# Reading the interface of a minibinder against a DUF1840 protein

The target is a DUF1840 domain-containing protein from Betaproteobacteria: MLVKFNSSTSGQIMMLSPVARQLLEILQKDCTARGVITTEQLPEAIARLRRAVADGRASPAEAVAAQTTSPARSDDSNDDQKVDGPPIGLAQRAFPLIELLEWTRKEDGFVLWEAAKDF

The starting minibinder has 73 residues: SAEAERRRAISEFYEYFVEEYRDKDPLLRGLSRADFARVFKRNFGLGTTELTKAEFNRLVRSLRAVARARAAQ

Co-folded model of the target and the binder:
């Protein structure tokens, strides 16, 4: 199932519901079919996601995955050697949403999410 | 598993493409799931489980180009 995050001022991100669940749980949000990250909640939401990413980078496997999913998401990154590709780490999952929240915060906006059902 | 999640991502984005684009555009109706998966992997590789709207729009433009090329044959 896809979950769509819509910024009031920026763009939209689409992701799988297991990924959205993980991120919303970090934000202490219920995984309802619809919800909001209000303008006033954006600073804390960004900080929670960045803290969780930093804590997850303590794992060697996730540290490698994080290096491949950061701004240098190229085939030339450190992870070309993995057969099934690297584990999908929290950093890879979280950075697109973090970017959306940061741009939205700069514009004093808010973010809504929508899914077909609670997840 | 990461591989299962990546395959599921392509499947879910394909279903979204069908509902929002293919069913609404006769040019795109000839595109199969295999066509979508090939173009998806070409644009984003195997590691993509999230797309911005702009990235999805780029994917759709690539799919339209494939469909136009086939119609011209």
């Amino acid at each position: 199932m896809l979950v769509k995050f819509n910024s009031s001022t920026s763009g939209q991100i689409m992701m799988l519901s297991p990924v959205a669940r993980q991120l919303l749980e970090i934000l202490q949000k219920d995984c309802t079919a619809r919800g909001v990250i209000t303008t006033e909640q954006l600073p804390e939401a960004i900080a929670r996601l960045r803290r969780a990413v930093a804590d997850g980078r303590a794992s060697p496997a996730e540290a490698v995955a994080a290096q491949t999913t950061s701004p240098a998401r190229s085939d030339d990154s450190n992870d070309d050697q993995k057969v099934d590709g690297p584990p999908i780490g929290l950093a890879q999952r979280a950075f697109p949403l973090i970017e959306l929240l940061e741009w939205t915060r700069k514009e004093d906006g808010f973010v809504l999410w929508e899914a077909a059902k609670d997840f | 598993s990461a591989e299962a999640e990546r395959r599921r991502a392509i499947s879910e984005f394909y279903e979204y493409f069908v509902e929002e684009y293919r069913d609404k555009d006769p040019l795109l109706r000839g595109l199969s799931r295999a066509d979508f998966a090939r173009v998806f992997k070409r644009n984003f590789g195997l590691g993509t489980t999230e797309l911005t709207k702009a990235e999805f729009n780029r994917l759709v433009r690539s799919l339209r180009a494939v469909a136009r090329a086939r119609a011209a044959q």

The site centres on the target strand running from Q12 to L16. Binder L51 and K53 pair with its backbone, while A9, E12, F13 and Y16 on the binder's first helix cover target L2, M14 and L16. The beginning of that helix meets the target loop from D84 to I88, and a target helix carrying R93 lies close by.

All structures and binding effects here are model predictions, and experiments might show otherwise. Each design is compared with its parent, the best design up to that point, and swaps always refer to the binder.

## 1. E5Y

With E5Y, the binder is expected to bind less tightly. In the parent, this first-helix glutamate rests against target I88 and forms a salt bridge with target R93. Tyrosine cannot supply the charge, a plausible cost, although the variant has no reliable pose to inspect.

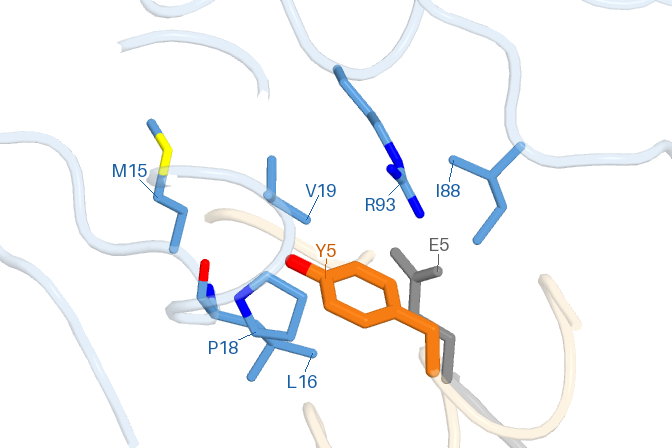
E5Y is overlaid on the parent's pose, with the old side chain gray, the new one orange, and target residues including I88 and R93 blue. Dashes in these pictures mark polar contacts in a single prediction; some don't hold up in repeat predictions, and the text doesn't count them.

## 2. F56W

The way I see it, F56W is a large predicted loss for binding. F56, on the binder's third helix, sits against target M14. The variant cannot be placed with confidence, so I can only infer that the bigger indole fits poorly there.

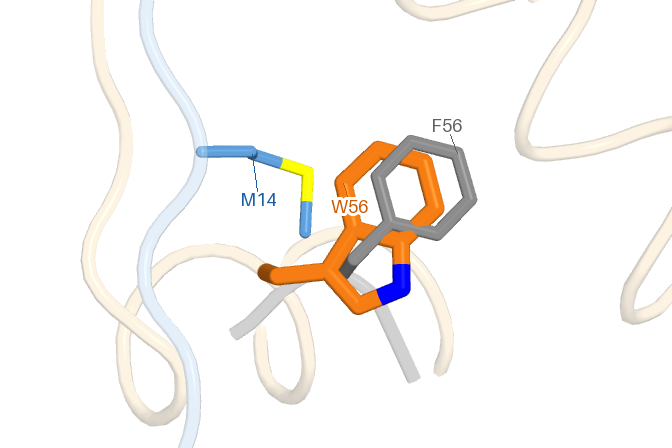
F56W is shown beside target M14.

## 3. E12H

Flag on E12H: a large predicted affinity loss. The glutamate hydrogen-bonds to the backbone of target M1 and lies across target M1, L2 and L16. Histidine may lack the reach and geometry to do both jobs, though its own placement is uncertain.

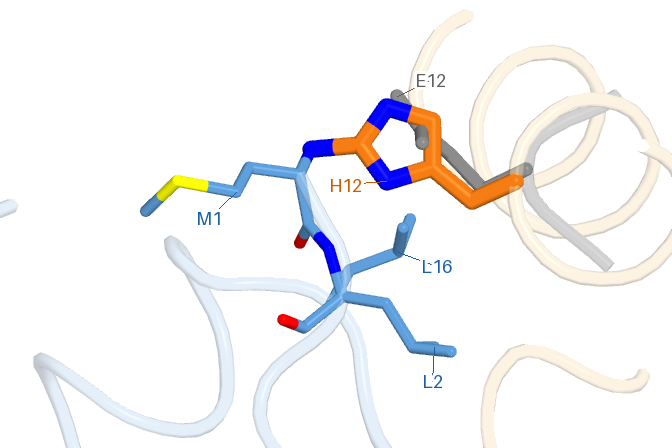
E12H appears with target M1, L2 and L16.

## 4. E12L + T52N

With E12L + T52N, binding is expected to be much weaker, and no dependable pose emerges. Leucine's side chain cannot keep the hydrogen bond to target M1. T52, on the binder's strand, only grazes target Q12, I13 and M14 in the parent. I suspect position 12, but the swaps are not tested separately.

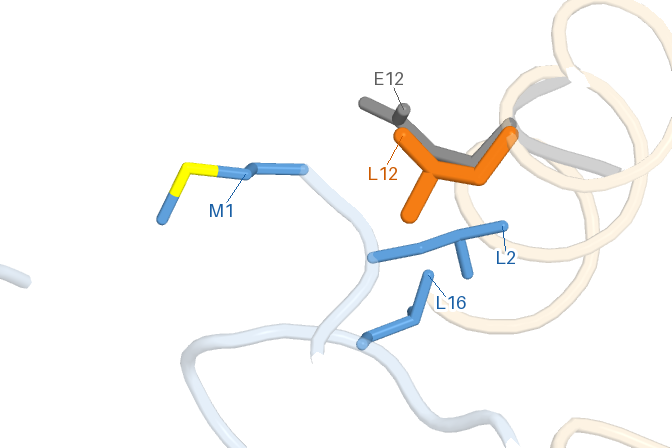
E12L is overlaid on the parent's pose near target M1, L2 and L16.

## 5. E50W

I read E50W as a large predicted gain for binding. From the binder's strand, the glutamate touches target M15 and R93 without forming a salt bridge. Tryptophan spreads over target I13, M15, F95 and P96, a hydrophobic patch spanning strand and helix. Covering it probably outweighs the contact that binder Y16 loses with target M14. This design becomes the parent.

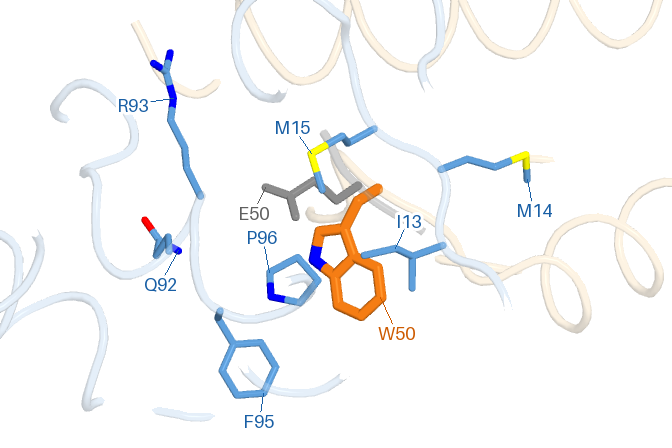
E50W is shown among target I13, M15, R93, F95 and P96.

## 6. A9F

A9F gets flagged for a steep drop in predicted affinity. Both side chains contact target L16 from the first helix, but the surroundings change. Binder G47 gains a backbone hydrogen bond to target Q92 and binder T49 meets target I88, while binder W50 loses target M15 and F95. The added bulk seems to disturb the tryptophan's seating.

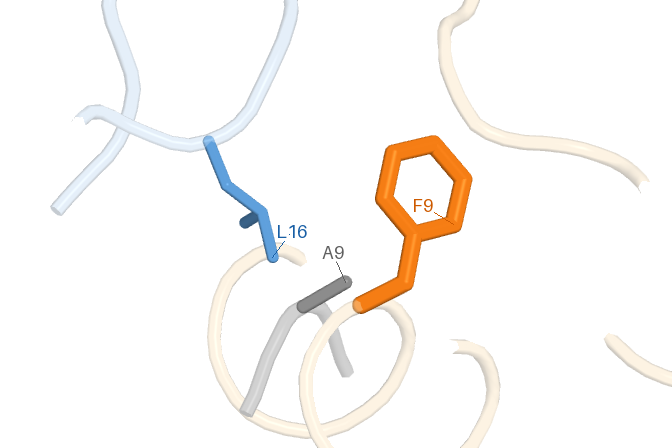
A9F is shown next to target L16.

## 7. A9L

With A9L, the binder is expected to hold less tightly. Leucine also touches target L16 and brings the same new contacts at binder G47 and T49. Binder W50 again loses target M15 but keeps target F95, which fits the milder penalty. Position 9 appears to need a small residue.

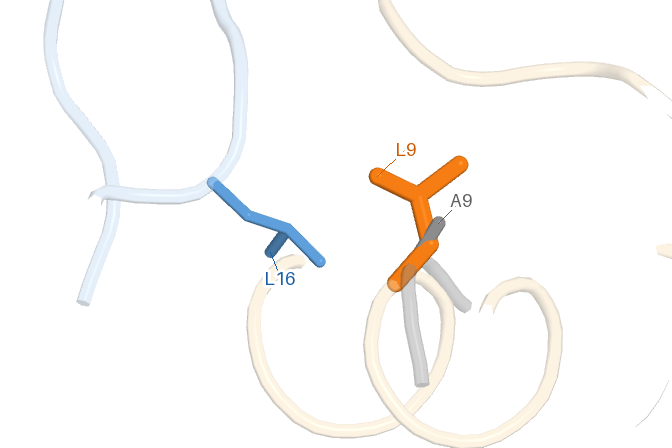
A9L is drawn with target L16.

## 8. E3H + F56M

To my eye, E3H + F56M is a major loss in modelled binding. On the first helix, histidine removes a negative charge near target D84 but hardly contacts that residue. Methionine still meets target M14, and binder Y16 regains its contact there. These contacts do not explain the drop. Losing the rigid ring at 56 may matter, but neither swap is isolated.

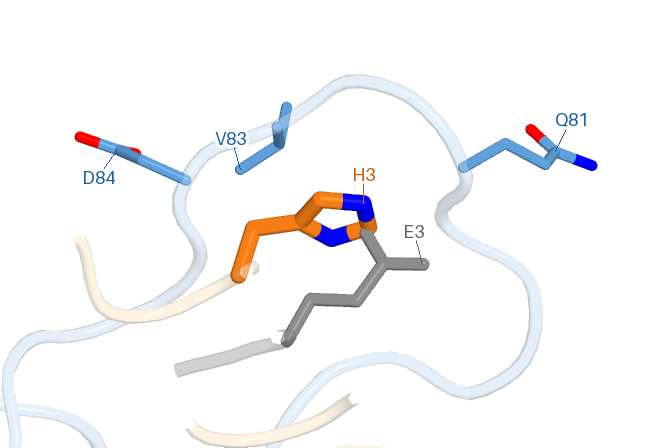
E3H appears beside target Q81, V83 and D84.

## 9. A2L

Flag on A2L: a predicted affinity loss. At the start of the first helix, alanine skims the target loop from D84 to I88, whereas leucine settles against target I88. That added hydrophobic contact looks reasonable, so the cause of the loss is unclear.

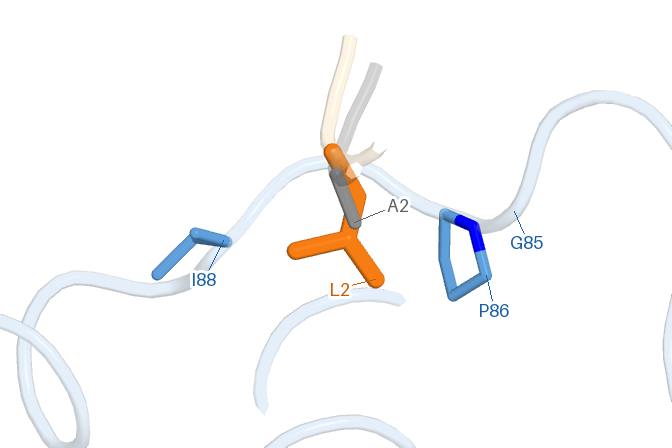
A2L is shown with target G85, P86 and I88.

## 10. Y16E

With Y16E, the binder is expected to bind more tightly. Glutamate keeps the tyrosine's contact with target L2 and adds a salt bridge to target K4, suggesting that charge is more useful here than a ring. The close approach of like charges between binder E3 and target D84 also disappears. Y16E joins E50W in the parent.

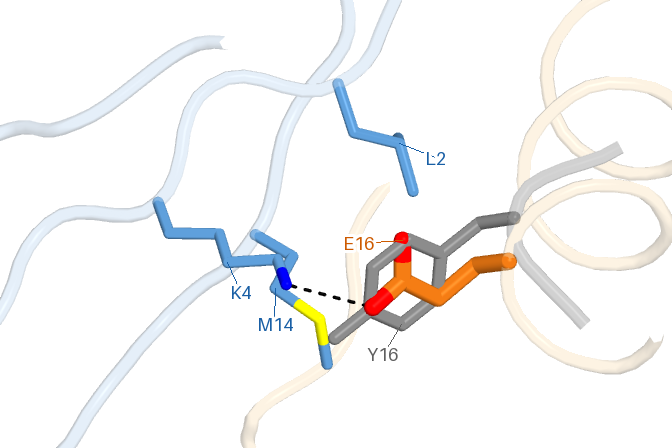
Y16E is drawn with target L2, K4 and M14.

## 11. E3D

The way I see it, E3D is a non-event for predicted binding. Both acids touch target D84, and aspartate brings the negative charges close again at no evident cost. The parent keeps E3.

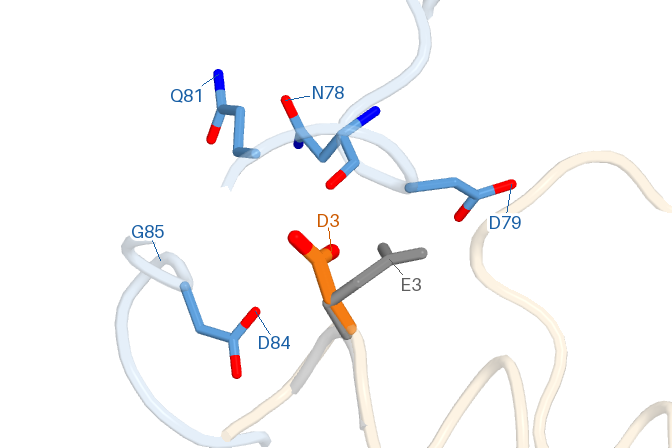
E3D is shown near target D79, Q81 and D84, with the parent overlaid on the new pose.

## 12. A4K + L51Q

The flag on A4K + L51Q is a large computed affinity loss. On the first helix, alanine only brushes target D84, and lysine finds no lasting partner. Glutamine preserves the strand's backbone hydrogen bond to target M14, yet the pose shifts: binder W50 loses target F95, and binder K53 loses its packing against target Q12. Leucine may help hold the strand in place, though either swap could be responsible.

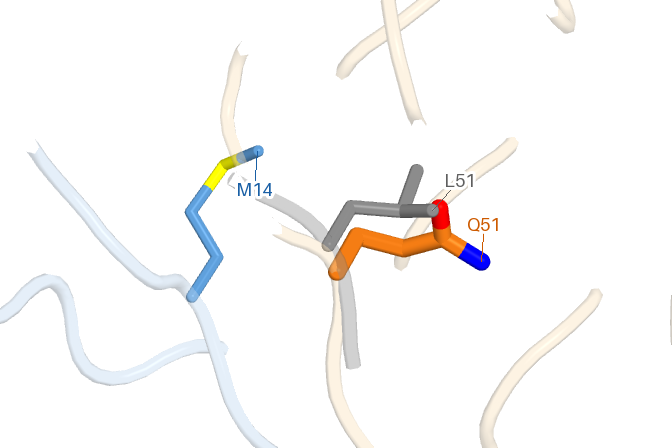
L51Q appears alongside target M14.

## 13. T49V + K53R

With T49V + K53R, tighter binding is expected. In the loop before the binder's strand, threonine contacts target I88. Valine keeps that contact, reaches target L16 and V19, and pairs with the backbone of target L16. On the third helix, arginine retains lysine's backbone pairing and packing with target Q12, adding a further hydrogen bond to it and contact with target M14, despite lying near the positive target K4.

The pose shifts too: binder A2 now hydrogen-bonds through its backbone to target D84 and G85, and binder E5 moves its packing from target I88 to P87. Fuller coverage of the target strand may explain the gain, but the credit belongs to the pair. Both swaps enter the parent.

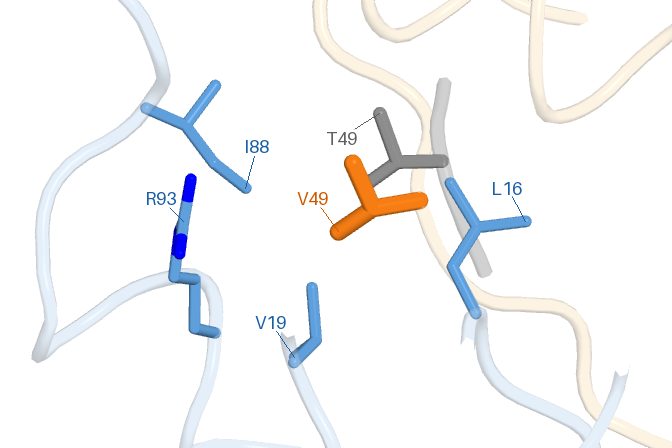
T49V is shown with target L16, V19, I88 and R93, with the parent overlaid on the new pose.

## 14. E5H

I take E5H as a predicted loss for binding. Glutamate lies against target P87, hydrogen-bonds to the backbone of target I88 and pairs with target R93. Histidine makes no stable contact, and binder S1 and A2 lose their hydrogen bonds to the target loop. Together with E5Y, this suggests that the acid anchors the binder's N-terminus.

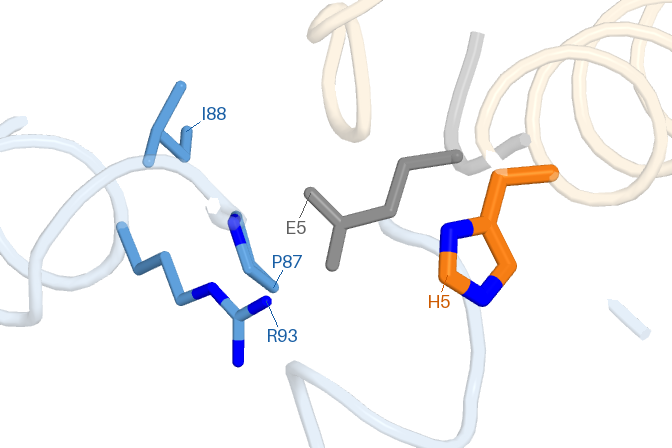
E5H is drawn with target P87, I88 and R93.

## 15. E3R

Flag on E3R: essentially no change in predicted affinity. Arginine keeps the packing and backbone hydrogen bond with target D84 and adds a hydrogen bond to the backbone of target K82. Since even reversing the charge makes little difference, this position seems tolerant. The parent stands.

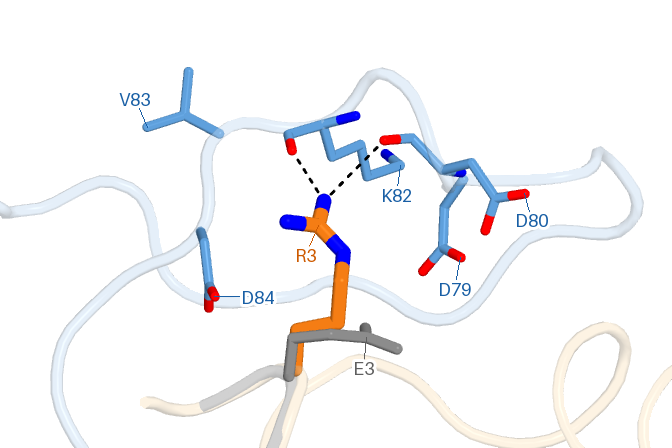
E3R appears near target D79, D80, K82 and D84.

## 16. W50Y + L51I

With W50Y + L51I, the binder is expected to bind less tightly. In this parent, tryptophan contacts target M15, R73, F95 and P96, with hydrogen bonds to target R73 and the backbone of target Q92. Tyrosine touches target I13, M15 and P96 but lacks those bonds. Isoleucine keeps the backbone pairing with target M14, while binder T52 loses target I13 and binder A2 gains packing against target G85. The smaller ring is a plausible cause, though isoleucine may contribute. Neither swap is kept.

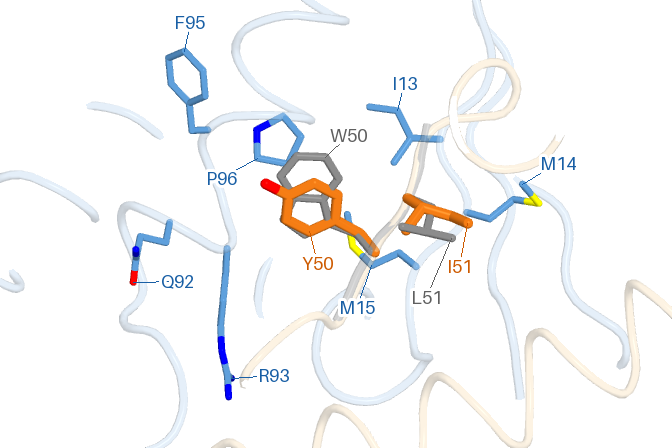
W50Y + L51I is shown with target I13, M14, M15, Q92, F95 and P96.

## What this target wants

The best design carries Y16E + T49V + E50W + K53R and is predicted to bind far better than the start, with a confidently modelled interface.

Its sequence is: SAEAERRRAISEFYEEFVEEYRDKDPLLRGLSRADFARVFKRNFGLGTVWLTRAEFNRLVRSLRAVARARAAQ

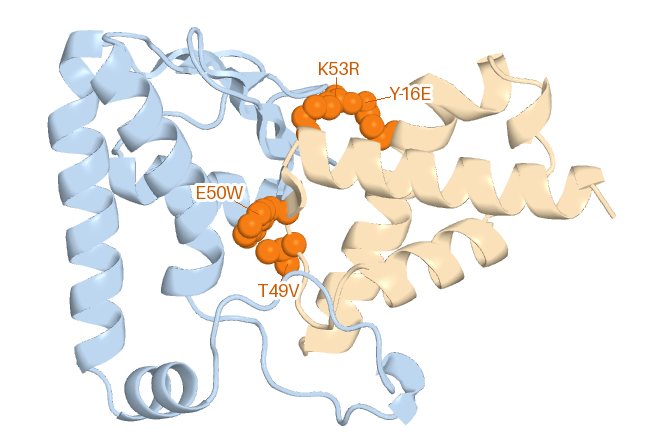
The final complex shows the target in pale blue and the binder in pale orange, with side chains that differ from the start as orange spheres.

The predictions favor a binder that pairs its backbone with target Q12, M14 and L16 and covers the hydrophobic surface alongside. Tryptophan at binder position 50, over target M15, F95 and P96, brings the largest modelled gain. Valine at 49 and arginine at 53 help as a pair. Phenylalanine at 56 is worth keeping against target M14, as is leucine at 51, although the evidence for leucine comes only from combined swaps.

Along the first helix, the predictions favor glutamates with specific partners: position 5 with target R93, 12 with the backbone of target M1, and 16 with target K4. Position 3 accepts either charge. They argue against replacing those partnered acids, enlarging the ring at 56, or putting bulky hydrophobic side chains in place of the alanines at 2 and 9, even where that creates new contacts.